# Reading the interface of a minibinder for ferrous iron transport protein A

The surface we followed on bacterial ferrous iron transport protein A was a largely hydrophobic stretch of beta strands, with a helix along one side. A 77-residue minibinder covered it with its own strands and loops. All structures and effects on binding here came from computational prediction, and none was measured at the bench.

Target sequence: MENEAGEKRMPLTRLPEKKRAKVVEITGGAHLRDKLMGMGVYAGRELLKLSCIGLRGPVVVKTGRSVVAIGYGMAGKITVEAL

Starting binder: MLPELKKYKRVRADGHTIHIALLKMDDEEYQVVFFDEDSPDGLLNMSAAFRAPKDKEEARRKIRENFKKFLKWLEEQ

Here is the predicted structure of the unmutated complex.
Amino acid sequence: MENEAGEKRMPLTRLPEKKRAKVVEITGGAHLRDKLMGMGVYAGRELLKLSCIGLRGPVVVKTGRSVVAIGYGMAGKITVEAL
Amino acid sequence: MLPELKKYKRVRADGHTIHIALLKMDDEEYQVVFFDEDSPDGLLNMSAAFRAPKDKEEARRKIRENFKKFLKWLEEQ
Repeated sequence: MENEAGEKRMPLTRLPEKKRAKVVEITGGAHLRDKLMGMGVYAGRELLKLSCIGLRGPVVVKTGRSVVAIGYGMAGKITVEAL
Repeated sequence: MLPELKKYKRVRADGHTIHIALLKMDDEEYQVVFFDEDSPDGLLNMSAAFRAPKDKEEARRKIRENFKKFLKWLEEQ
């Protein structure tokens, strides 16, 4: 667990648009982790945040060559580290 | 080249609230992403890739074509 020096870890919802990050942790249970893994989102995976439209719109990310939309609530359960 | 959000809409269709995002992936390819806000896990979505449209009307046609496919797919879920 990091102090203020580790502040680049944040929920995916707080990651700036057009910023690359590495997935650190997914909470919310094994079912949700399994579904996200099937979409290419899992611990250690690099992603690029393309957009978060409005205050609570879906989060659109690119993982490799795939583009996926993740609901705002679920995106808040994905901790990333900015690269 | 980073992908660029070109257009975004939130619409009601068939009892669902659907988010539609059009992305320019590069000079030759666009993708459109559809997301059903009402999905239980926040994970019902579809994307489709197509060649960069020549104008806004062609982009609209591509979005409409793929939106119809998304709605049909959603009925089957």

Each design was made by editing the best binder so far, which I'll call the template.

## The strand face and its rim

The first design combined Gln31 to Tyr with Ser47 to Phe. The glutamine, on binder strand 3, had rested against target Val67, which the serine on strand 4 only grazed. Here's what the pair did: it lowered predicted affinity. The binder could not be placed reliably, and neither edit could be singled out.

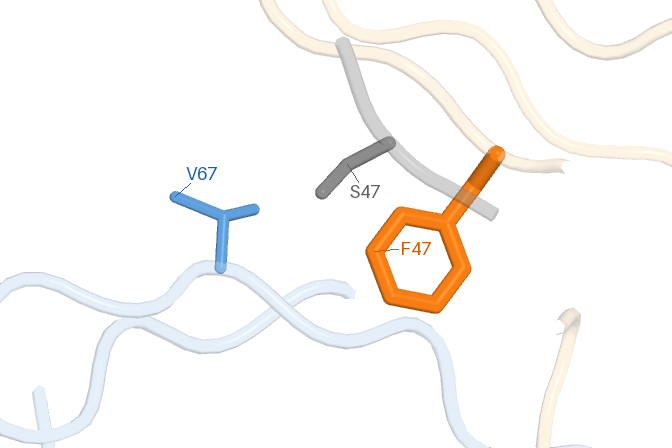
Ser47 to Phe near target Val67, overlaid on the earlier pose, with the old side chain gray, the new one orange and the target's residues blue. Only one of the repeated predictions is pictured each time, with dashes for its possible hydrogen bonds; some don't hold up in repeat predictions, and the text doesn't count them.

Next came Phe35 to Tyr on strand 3, where the ring had touched target Pro58, Ala69 and Gly71. The prediction: binding roughly flat against the template. Tyrosine kept those neighbors, so its hydroxyl apparently added little, and phenylalanine stayed.

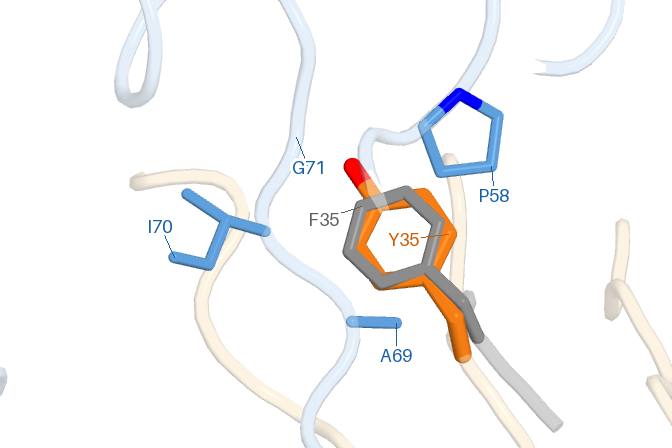
Phe35 to Tyr beside target Pro58, Ala69, Ile70 and Gly71.

Leu2 to Tyr changed a binder loop residue lying against target Lys18 and Leu48. What happened to predicted binding was that it stayed about level. The ring met the same partners, suggesting a tolerant spot, and the edit was not kept.

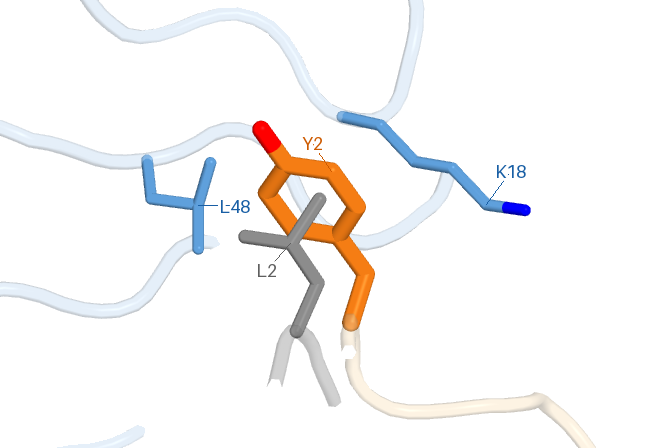
Leu2 to Tyr beside target Lys18 and Leu48.

On strand 2, Leu23 to Lys replaced a side chain that touched target Leu50. Modelled binding under this edit was impaired. No dependable pose emerged, perhaps because a charge is costly to bury beside a leucine.

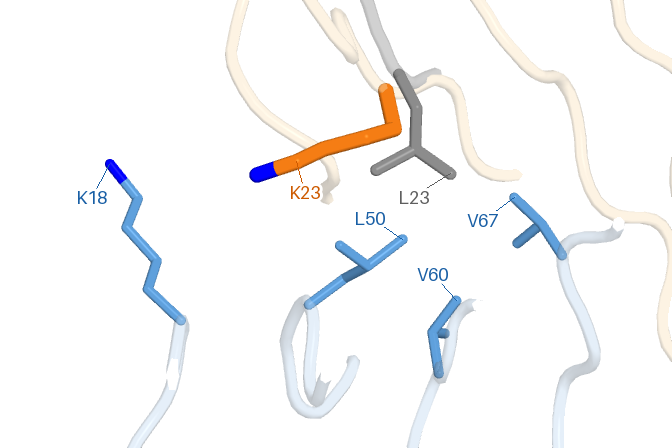
Leu23 to Lys with target Lys18, Leu50, Val60 and Val67.

Further along that strand came Met25 to Tyr, where methionine had leaned on target Lys62 and Val67. Against the template, this design was predicted to lose on binding. Its placement was uncertain, but a rigid ring may have fitted less easily than a flexible chain.

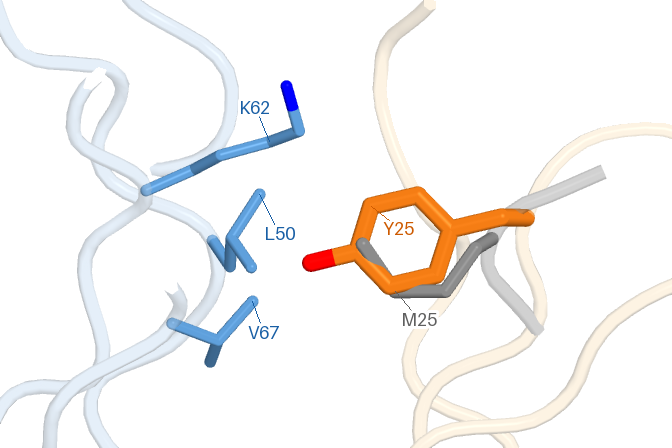
Met25 to Tyr, overlaid on the earlier pose, with target Leu50, Lys62 and Val67.

Leu23 to Ser and Gln31 to Met together altered the binder's contacts with target Leu50 and Val67, respectively. Incorporating them reduced computed affinity and left the pose unresolved. Serine offered less hydrophobic surface, though either edit could have been responsible.

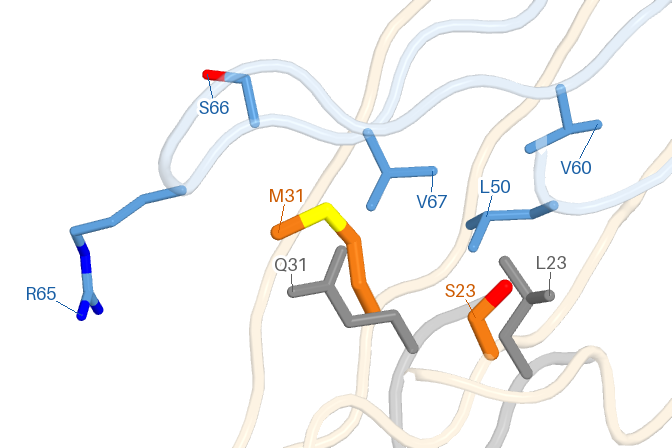
Leu23 to Ser and Gln31 to Met with target Leu50, Val60, Arg65 and Val67.

## Around target Pro58 and Ala69

Still on the starting binder, Ala21 to Phe was paired with Asn45 to Phe. The alanine on strand 2 had no consistent target contact, while the asparagine on strand 4 touched target Ala69 and hydrogen-bonded to its backbone. Here's what these edits did: they raised predicted affinity greatly, and this design became the template.

Binder Phe21 now reached target Ser51, Ile53, Pro58 and Val60. Binder Phe45 gave up the hydrogen bond and lay against target Met39, Val68 and Ala69. Burying more hydrophobic surface probably helped, but this design alone could not say which ring mattered.

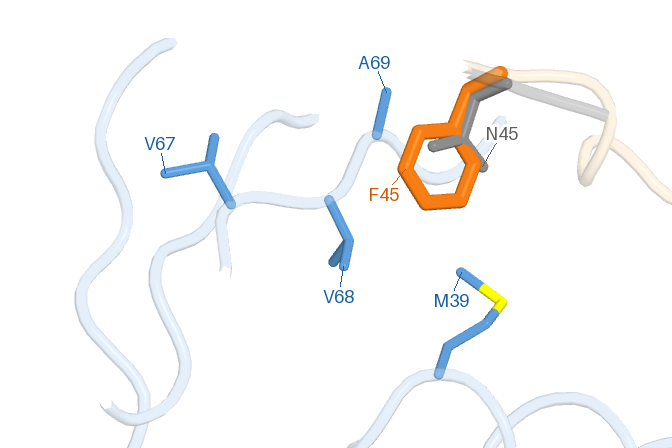
Asn45 to Phe with target Met39, Val67, Val68 and Ala69.

Phe45 to Val then replaced the ring spanning target Met39, Val68 and Ala69. The prediction: binding down against the template. Valine held only Ala69, and binder Phe21 slipped off target Ser51. Despite contacts gained elsewhere, valine probably suffered from having neither the ring's reach nor a hydrogen-bonding side chain.

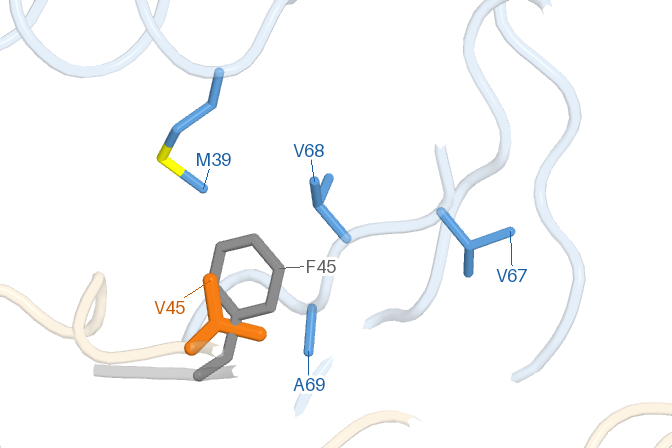
Phe45 to Val with target Met39, Val67, Val68 and Ala69.

Another design joined Phe45 to Val with Met25 to Gly, removing that same ring and the side chain against target Lys62 and Val67. What happened to predicted binding was that it fell steeply, with no trustworthy pose. The drop exceeded that for valine alone, suggesting that methionine's packing mattered or that glycine loosened the strand.

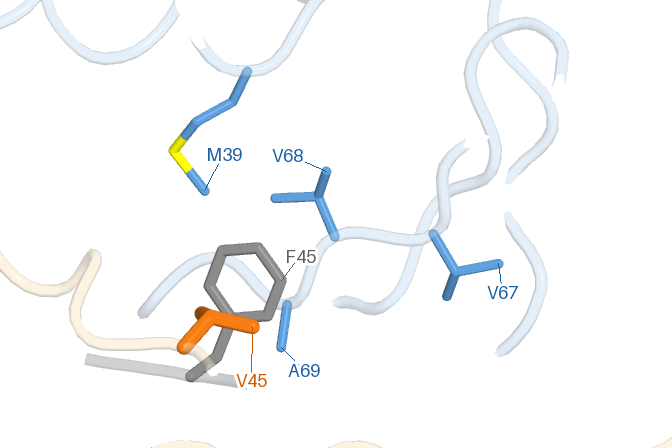
The Phe45 to Val edit of this pair, near target Met39, Val67, Val68 and Ala69.

Ser47 to Phe now came alone. In this template, the serine hydrogen-bonded to the backbone of target Val67. Modelled binding under the edit was severely impaired. The ring merely brushed Val67, and binder Gln31 lost its contact there too. A small polar group seemed better suited to approaching that backbone.

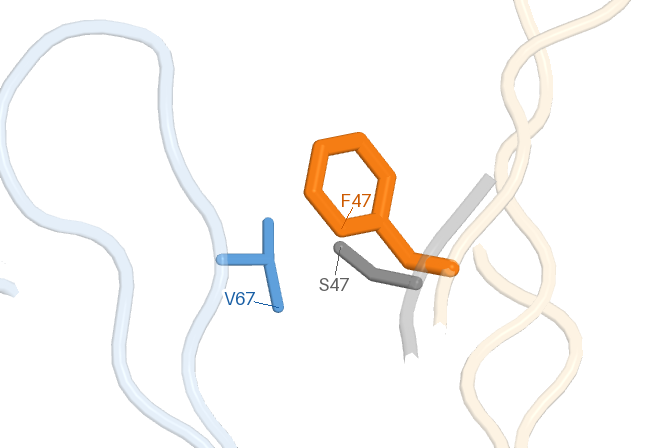
Ser47 to Phe beside target Val67.

Phe45 to Ile put another hydrophobic residue where the ring had met target Met39, Val68 and Ala69. Against the template, it was predicted to lose heavily. Isoleucine touched the same partners, while contacts elsewhere shifted both ways, including the loss of binder Phe21's contact with target Ser51. These changes did not explain so large a drop.

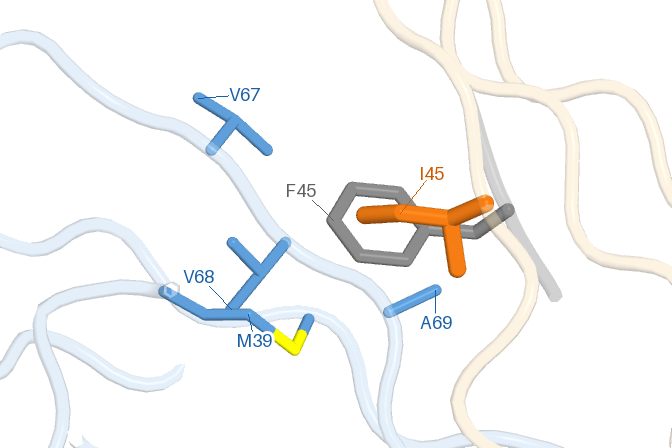
Phe45 to Ile with target Met39, Val67, Val68 and Ala69.

Phe35 to Ile exchanged a ring that by now covered target Pro58, Ala69, Ile70 and Gly71. Incorporating it reduced expected affinity. Isoleucine kept the others but missed Gly71. Since tyrosine had kept that contact and been tolerated, an aromatic ring's reach probably counted here.

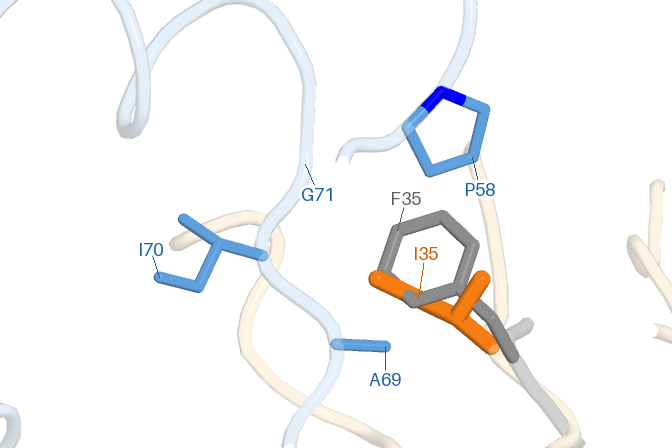
Phe35 to Ile with target Pro58, Ala69, Ile70 and Gly71.

## From target Leu50 across to Ala69

Leu23 to Tyr changed a residue that, in this template, only skimmed target Leu50, Val60 and Val67. Here's what it did: it raised predicted affinity, and the edit was carried forward. Tyrosine settled against target Leu50 and Val60 and hydrogen-bonded to Ser51, while binder Gln31 gained a hydrogen bond to the backbone of target Arg65. Unlike lysine or serine, tyrosine offered a broad nonpolar face with an uncharged polar tip, which plausibly matched this patch.

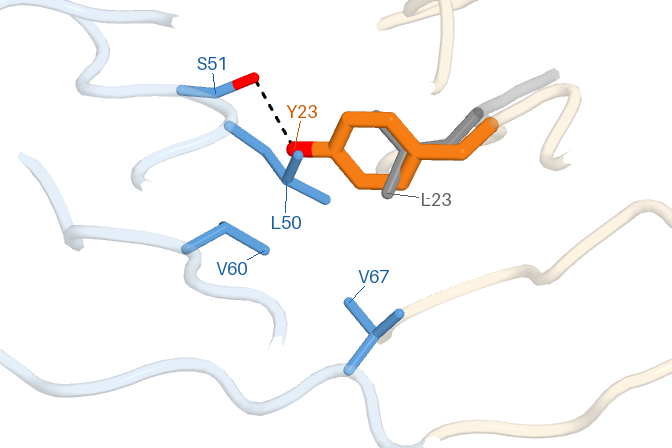
Leu23 to Tyr with target Leu50, Ser51, Val60 and Val67.

Phe21 to His came with Asp41 to Asn. The ring had covered target Ser51, Ile53, Pro58 and Val60, and the aspartate, in a binder loop, had formed a salt bridge with target Lys35. The prediction: binding down against the template. Histidine retained only Ile53, and the neutral asparagine lost the bridge, just grazing target Met74. Either loss could have accounted for the result.

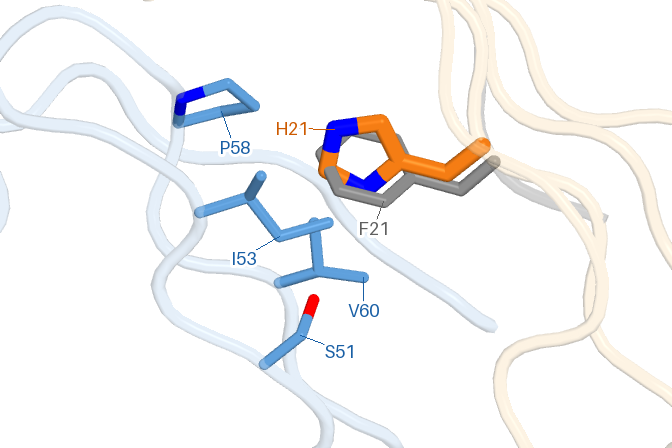
Phe21 to His with target Ser51, Ile53, Pro58 and Val60.

Tyr23 to Asp and Phe35 to Leu replaced the ring at target Leu50, Ser51 and Val60 and the ring at target Pro58 and Ala69 through Gly71. What happened to computed binding was that it dropped sharply, and the binder's position became uncertain. A charge near hydrophobic residues and reduced aromatic coverage were both plausible causes.

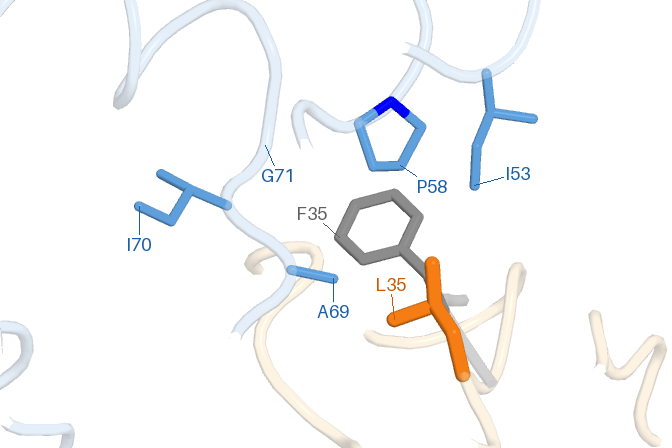
Phe35 to Leu with target Ile53, Pro58, Ala69, Ile70 and Gly71.

Phe45 to Asn put the starting residue in place of the ring touching target Met39, Val68 and Ala69. Predicted binding under this edit was improved, and the design became the template. Asparagine touched Ala69 and again hydrogen-bonded to its backbone, while binder Leu43 picked up target Leu36. That bond may have been worth more than the ring's packing. This also suggested that Phe21 had driven the earlier paired gain, although Tyr23 had since changed the setting.

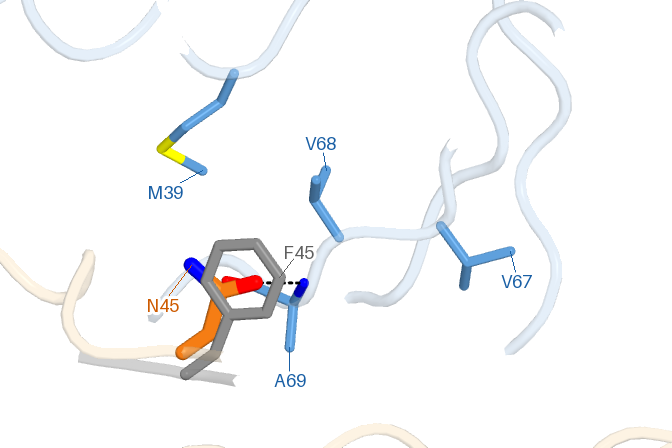
Phe45 to Asn with target Met39, Val67, Val68 and Ala69.

## The whole interface

That design was the best overall, with a confidently modelled interface and far better predicted binding than the start. It retained just Ala21 to Phe and Leu23 to Tyr.

Final binder: MLPELKKYKRVRADGHTIHIFLYKMDDEEYQVVFFDEDSPDGLLNMSAAFRAPKDKEEARRKIRENFKKFLKWLEEQ

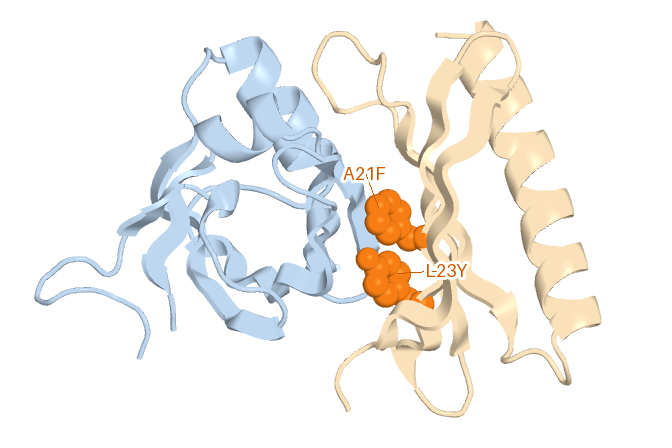
The final complex, with the target pale blue, the binder pale orange and the changed side chains, Phe21 and Tyr23, as orange spheres.

So what did this target want? The predictions favored aromatic rings over its hydrophobic strands: binder Phe21 at target Ile53, Pro58 and Val60, binder Tyr23 at target Leu50 and Ser51, and phenylalanine or tyrosine at binder position 35, reaching target Gly71. Beside target Lys62 and Val67, they preferred methionine at binder position 25 to tyrosine or glycine.

Along the target's backbone, they favored small polar side chains, with binder Asn45 and Ser47 hydrogen-bonding to target Ala69 and Val67. The best model also kept binder Asp41 paired with target Lys35, binder Gly42 bonded to the backbone of target Gly71, and binder Leu43 against the helix, though none was edited alone.

The predictions argued against lysine at binder position 23, isoleucine at 35, valine or isoleucine at 45, and a bulky ring at 47. Overall, they favored rings where the target offered hydrophobic side chains, and hydrogen bonds where it offered backbone.